Substitutions in a minibinder against an archaeal DsrH-like protein

Target, DsrH-like protein: MNGGELLDDSENTTRDVFLLTKPPKSDRAKICLRLAALSKNAILYLAGDGVYNLLGDAIEALPSARIFACKEDLEARGVQPGRIAETHCDFYDILVEEMMLDGNRIYTF

Starting binder: MSFFDYFDEEEIEEFNEEHREFVKELEEKIKSGDSGNKRKVKEKYRKKDEKKDKFLEELIKKVPDTEDLLELLNKVSFASAQIYILVKKLR

Computed backbone of the complex, before any changes:
């Protein structure tokens, strides 16, 4: 199982990790997505009501961000991830590993 | 202008210490298996989350530079993320 392993490359090794827990109407979500769009190396983690952001247009404006969504939170809310989000049952373990990597910065909304 | 022009380091550390104390509380409740206080812990989380709304509103108004804003958010987000993750583990 190599899918959960993060290897340090010499290219773009610093990541901006955005944890978004609020739905699209929330100012926290609007700010989160605006800041993620300005980041050169953003990874967006959608949890809780944050998965509802997959239904809006704003998330499509993140041209280079990888997007992860919590499978349990998607299922609980009846939200389909489409093609833009990776879904994982190990979502929180992956997030913790990402938060612990040297050089990564975390932003929680 | 740096984010320290808006907040001093003692304010940031106090915020983080309060959140780390809550992290320890959550870890203890998960370890002990005490589900009887689940509602009280979730209410405590809800109140902290409401305070976070007000904190973020102030931050955005006071800190116009995007990189300064990201730097400050980074300094306060690790414990906040831990709390969210741990609350989700409390059924």
């Amino acid at each position: 199982m190599n899918g959960g392993e993060l290897l340090d490359d010499s290219e773009n090794t610093t990541r901006d990790v955005f944890l978004l827990t609020k739905p699209p109407k929330s100012d926290r979500a609007k700010i989160c997505l605006r800041l993620a769009a300005l980041s050169k190396n953003a990874i967006l983690y959608l949890a809780g009501d944050g998965v509802y952001n997959l239904l809006g247009d704003a998330i499509e404006a993140l041209p280079s961000a990888r997007i992860f969504a919590c499978k349990e939170d998607l299922e609980a809310r009846g939200v389909q991830p489409g093609r833009i989000a990776e879904t994982h049952c190990d979502f929180y373990d992956i997030l913790v590993e990402e938060m612990m990597l040297d050089g990564n910065r975390i932003y929680t909304f | 202008m740096s984010f320290f022009d808006y907040f001093d380091e003692e304010e940031i550390e106090e915020f983080n210490e309060e959140h780390r104390e809550f992290v320890k509380e959550l870890e203890e409740k998960i370890k002990s298996g005490d589900s009887g206080n689940k509602r009280k812990v979730k209410e405590k989380y809800r109140k902290k989350d409401e305070k976070k709304d007000k904190f973020l509103e102030e931050l955005i108004k006071k800190v116009p530079d995007t990189e300064d804003l990201l730097e400050l958010l980074n300094k306060v987000s690790f414990a906040s993320a831990q709390i969210y993750i741990l609350v989700k583990k409390l059924r």

All structures and effects described here are unverified predictions from a structural model, not measurements.

1. The first design combined K52Y and E67K. In binder helix 3, K52 lay against the like-charged target R28 and hydrogen-bonded to the target T108 backbone; E67, in helix 4, had no stable contact. The variant was predicted to be a stronger binder than the starting sequence and became the reference. Y52 kept the hydrogen bond, K67 made no contact, and binder E71 gained a salt bridge to target R105. Relief of repulsion near R28 may have helped, although neither substitution was tested alone.

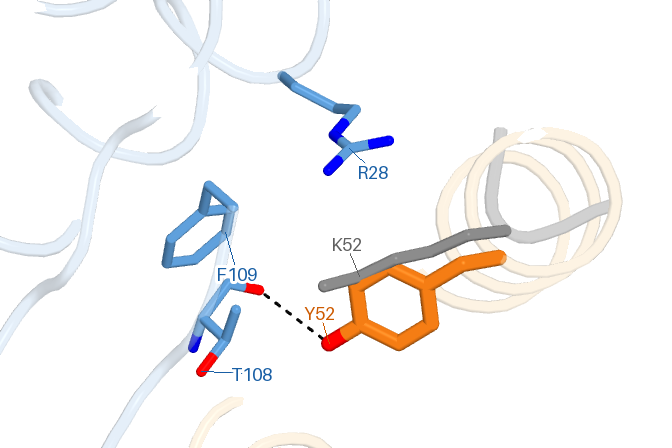
K52Y with target R28, T108 and F109, showing the old side chain in gray, the new one in orange and target residues in blue. Only one of the repeated predictions is pictured each time, with dashes for its possible hydrogen bonds; the text counts only contacts that most of the models share.

2. T66V and K88R altered helix 4, where T66 grazed target L35 and L38, and K88 rested on target Y92 near the like-charged target R77. Introducing them gave no shift in predicted binding, and the reference was kept. V66 packed against L38, while R88 added a hydrogen bond to Y92 and a salt bridge to target D73. The contacts did not explain the lack of gain.

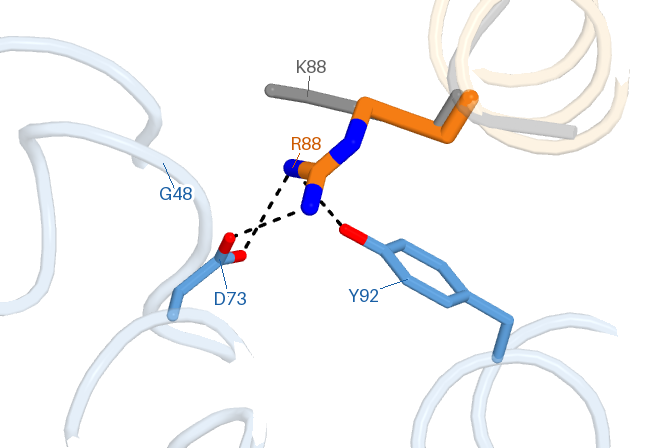
K88R with target G48, D73 and Y92.

3. Y52M, N74D and K89Y came next. Y52 bonded to the target T108 backbone, and K89 had no stable contact. N74, in helix 4, lay against target R105 and Y107 and bonded to the I106 backbone. The variant's modelled hold on the target was far weaker. Both hydrogen bonds disappeared, binder D49 lost its salt bridges, and Y89 made no contact. Aspartate lacks asparagine's donor amide and may suit this strand poorly, but Y52M could also have contributed.

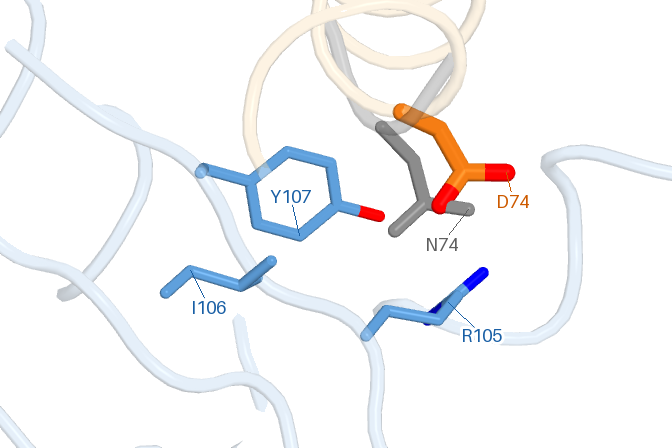
N74D with target R105, I106 and Y107.

4. L56M and A81M replaced a helix 3 leucine against target R28 and a helix 4 alanine against target M99. Predicted binding paralleled the reference, which was retained. M56 additionally reached target F109, and M81 reached target L19, L95 and I106 and made a backbone hydrogen bond to T108. Binder F78 lost contact with I106, so the added packing may partly have displaced existing packing.

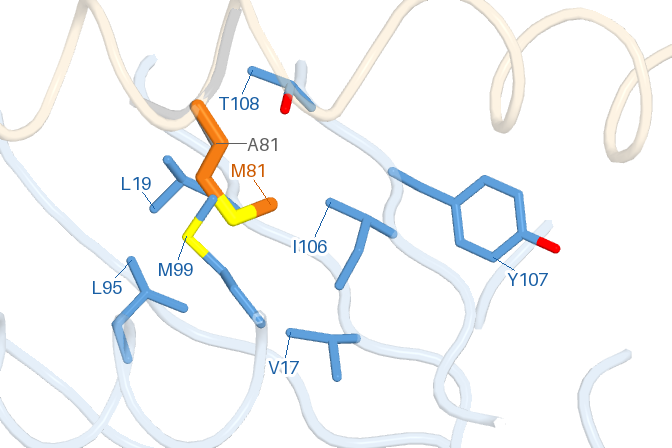
A81M with target residues including L19, L95, M99, I106 and T108.

5. L73V, S77Y and Q82H all fell in helix 4. L73 contacted target F109, Q82 brushed target M99, and S77 sat against target I106, Y107 and T108, hydrogen-bonding to T108. Predicted binding suffered severely. V73 and H82 both packed against the target, but Y77 only skimmed T108, and binder F78 lost target M99 and M100. The tyrosine ring was probably too large for the serine's place against the strand.

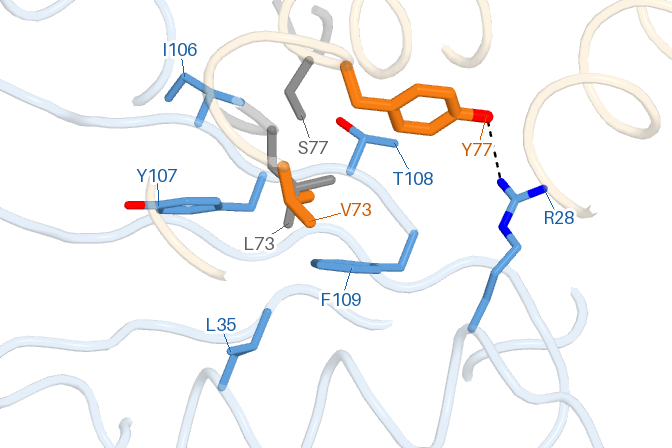
S77Y and L73V with target residues including I106, Y107, T108 and F109.

6. I60M, L70Y and E71S changed the helix 3 contact with target I31, the helix 4 contact with target F18, L35 and Y107, and the salt bridge to target R105, respectively. They produced no net change in predicted binding and were not kept. M60 and Y70 preserved the packing, Y70 also bonded to the L35 backbone, and S71 lost the bridge. The hydrophobic patch apparently accepted other large side chains.

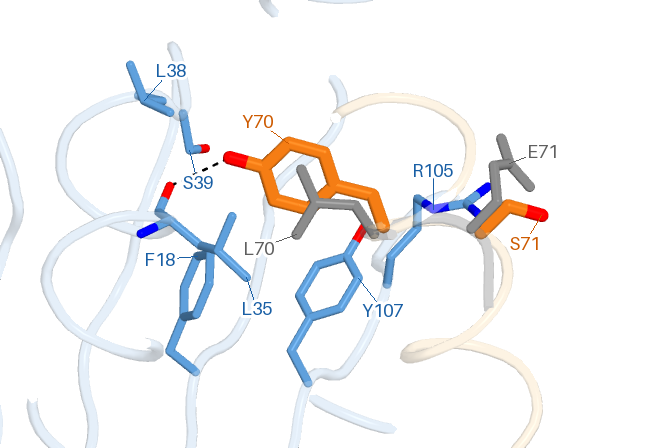
L70Y and E71S with target residues including F18, L35, R105 and Y107.

7. L73M, N74D and S77Y replaced the helix 4 residues lining the target strand from R105 to F109. This variant was predicted to be a much weaker binder than the reference. M73 packed against target Y107 and F109, but D74 lacked the bond to target I106, and Y77 had no stable contact. As in design 5, binder F78 lost target M99 and M100, suggesting that bulk at 77 pushed the helix away.

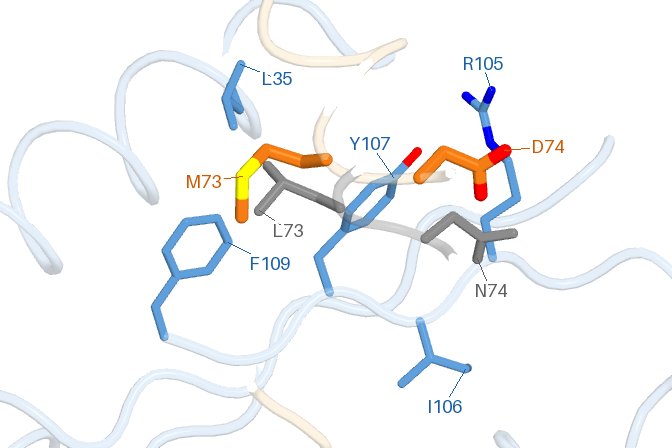
L73M and N74D with target L35, R105, I106, Y107 and F109.

8. In helix 4, L69I replaced a leucine against target L35, and F78M a phenylalanine against target M99, M100 and I106. The pair brought no shift in predicted binding, and the reference stood. I69 hardly reached L35, whereas M78 retained the phenylalanine's partners. Position 78 appeared to need hydrophobic bulk more than an aromatic ring.

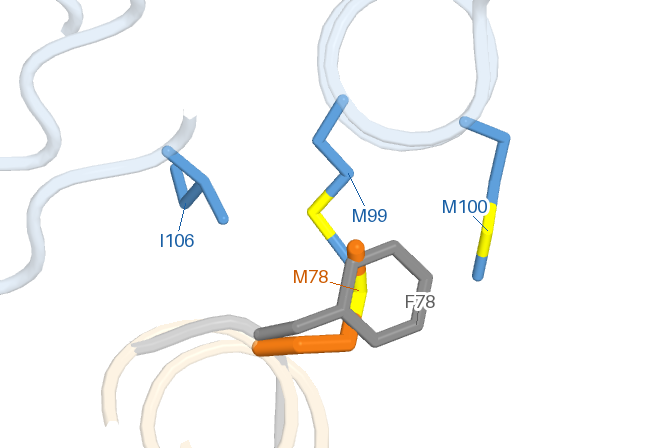
F78M with target M99, M100 and I106.

9. D53E, E71P and Y84F were combined. D53, in helix 3, formed a salt bridge with target R28, as E71 did with target R105. Y84, in helix 4, lay against target T21, A47 and Y92 and bonded to the G48 backbone. The modelled hold on the target was unchanged, and the reference remained. E53 kept its bridge, P71 made no contact, and F84 kept the packing without the hydrogen bond. Neither lost polar interaction seemed essential.

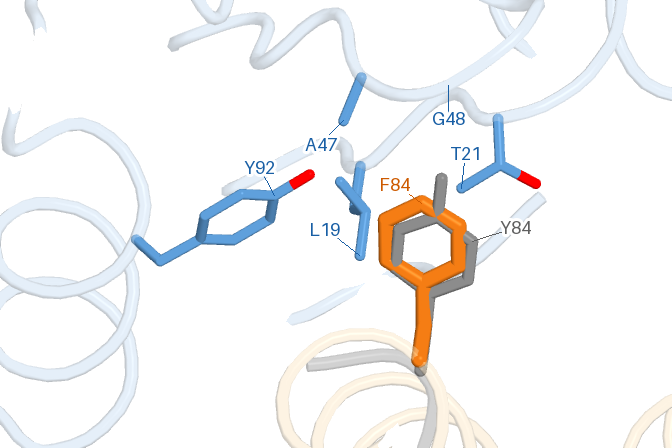
Y84F with target L19, T21, A47, G48 and Y92.

10. E57H, L70M and K88R followed. E57, in helix 3, had no stable contact in the reference, L70 lay against target F18, L35 and Y107, and K88 against target Y92. Predicted binding outperformed the reference, and all three substitutions were carried forward. H57 hydrogen-bonded to target D27, M70 kept the leucine's partners, and R88 again engaged target D73 and Y92. Because K88R had brought no gain in design 2, replacing an acid with a donor near D27 was a plausible cause, though it was not isolated.

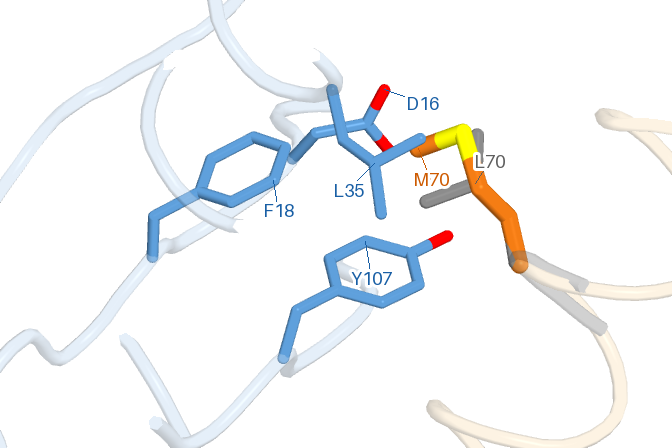
L70M with target D16, F18, L35 and Y107.

11. V41L changed a helix 3 residue with no stable target contact, and Y84F removed the hydroxyl from the ring near target G48. Predicted binding was unaffected, and neither was kept. L41 made no contact, and F84 still packed against target T21, A47 and Y92, suggesting that the ring did most of the work.

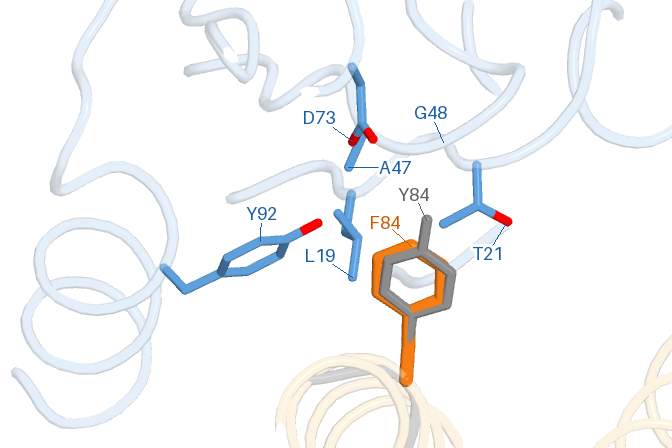
Y84F with target L19, T21, A47, G48, D73 and Y92.

12. L56I, L69E and S80A replaced a leucine against target R28, a leucine now without stable contact, and a helix 4 serine against target T108. Together they produced a large loss in predicted binding. I56 touched R28 and T108, A80 kept T108, and E69 made no contact. Binder D49 lost its salt bridges to target K22 and R28, and binder Y52 lost its hydrogen bond. A branched side chain at 56 or a charge at 69 may have shifted helix 3.

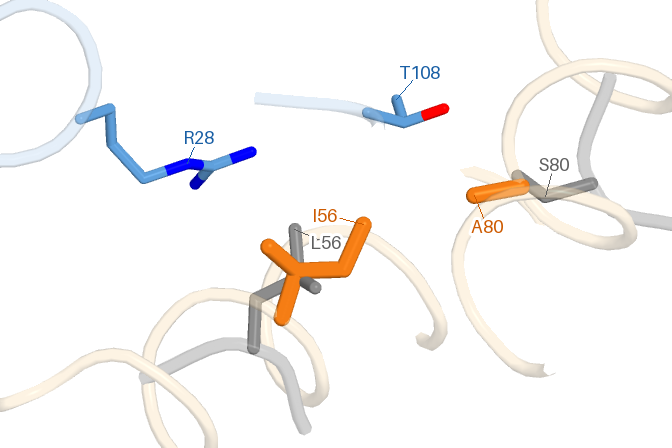
L56I and S80A with target R28 and T108, the old binder superimposed on the new pose.

13. E14K, at a helix 2 position without stable target contact, was paired with Y84F, at the ring beside target T21, A47 and Y92. The variant was no different in predicted binding from the reference, which was retained. K14 made no contact, and F84 again lost only the apparently dispensable bond to target G48.

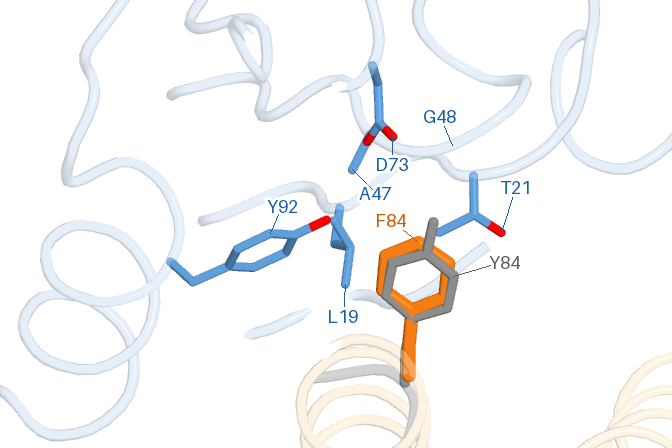
Y84F with target residues including T21, A47, G48 and Y92.

14. M1N and L72A changed the N-terminus and a helix 4 position, neither in stable contact, while S80A changed the serine against target T108. Introducing them left predicted binding, and the reference, as they were. A80 kept its contact, although binder L73 lost target Y107. This tolerance pointed to L56I or L69E as the likelier cause of the loss in design 12.

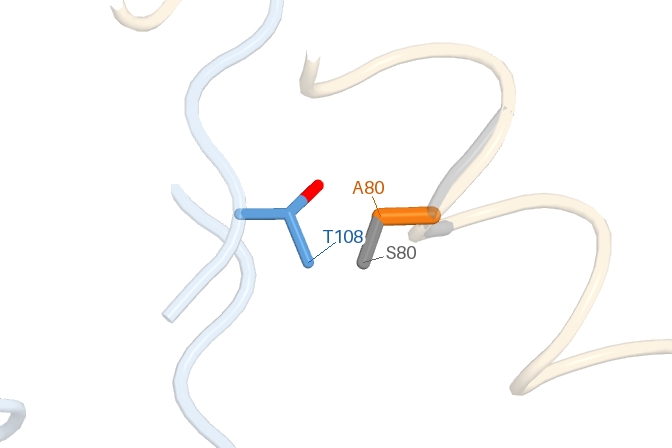
S80A with target T108.

15. N74D and A81V replaced the asparagine bonded to target I106 and the alanine against target M99. The variant's modelled hold was far weaker. D74 kept its contacts this time, and V81 additionally reached target L19, I106 and T108, but binder S77 lost packing and a backbone hydrogen bond along the strand. The branched valine may have crowded the site. However, every design containing N74D fared much worse, which also implicated the aspartate.

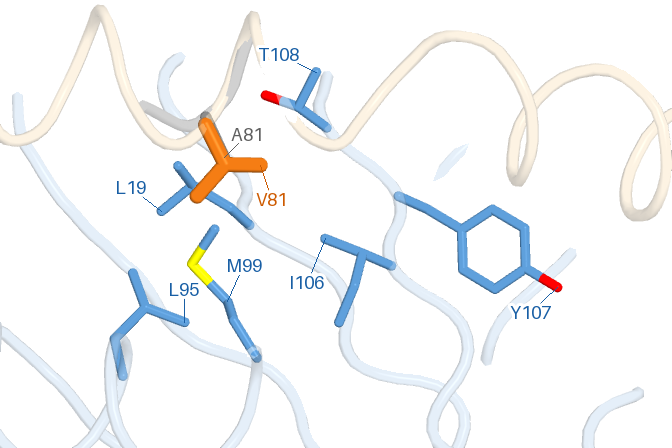
A81V with target L19, L95, M99, I106, Y107 and T108.

16. E71Q and R88A removed charges from helix 4, where E71 now only grazed target R105 and R88 engaged target D73 and Y92. Predicted binding matched the reference, which was kept. Q71 made no stable contact, and A88 retained only packing against Y92. Binder R91 formed a salt bridge with D73, possibly compensating.

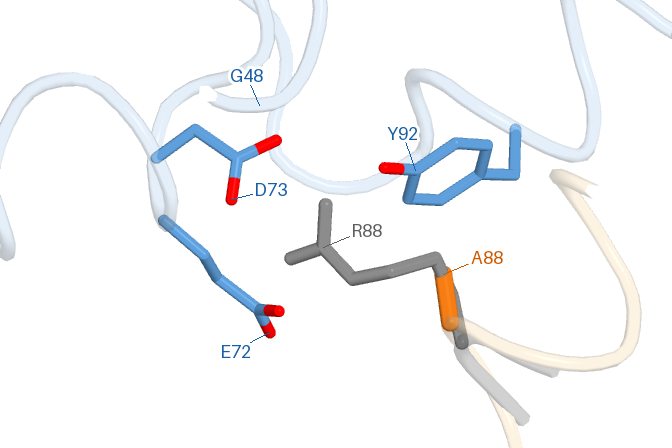
R88A with target G48, E72, D73 and Y92.

17. I60E, E71S and I85Q replaced the isoleucine against target I31, the glutamate near target R105, and a helix 4 isoleucine against target Y92, L95 and V96. Predicted binding suffered. E60 kept I31 and gained a salt bridge to target R34, S71 made no contact, and Q85 lost L95. Since E71S had been tolerated in design 6, placing polar groups against hydrophobic surfaces at 60, 85 or both was the likelier cause.

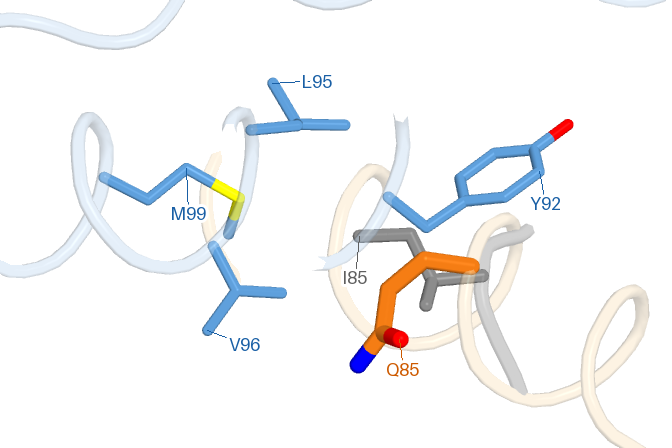
I85Q with target Y92, L95, V96 and M99.

Design 10 was the best overall, carrying K52Y, E57H, E67K, L70M and K88R. It had a confidently modelled interface and was predicted to bind better than the starting sequence.

Final binder: MSFFDYFDEEEIEEFNEEHREFVKELEEKIKSGDSGNKRKVKEKYRKKDEKYDKFLHELIKKVPDTKDLMELLNKVSFASAQIYILVRKLR

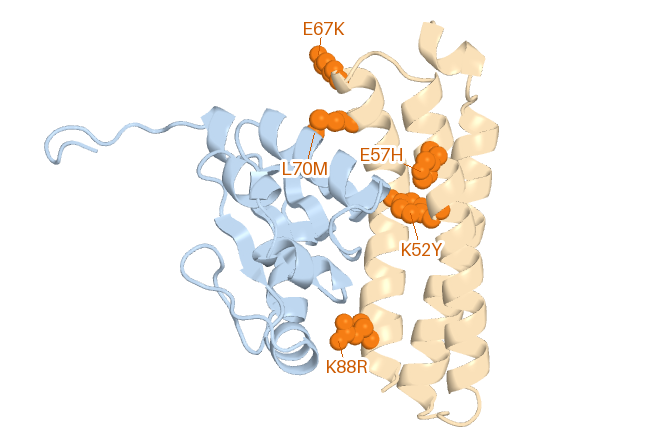
The final complex, with the target in pale blue, the binder in pale orange and side chains that differ from the start as orange spheres.

The predictions favored binder helix 4 lying close against the target strand from R105 to F109, with asparagine at 74 and a small serine at 77 bonding to its backbone. Around these, they favored hydrophobic side chains at 60, 70, 73, 78 and 85, an aromatic ring at 84, a small residue at 80, and alanine or methionine at 81. In helix 3, they favored acids at 49 and 53 near target K22 and R28, tyrosine at 52, leucine or methionine at 56, and histidine at 57 facing target D27. The salt bridges from 71 and 88 and the hydroxyl at 84 appeared optional. The clearest substitutions to avoid were N74D and S77Y, with weaker evidence against Y52M, branching at 56 or 81, an acid at 69, and polar residues at 60 or 85, all tested only in combination.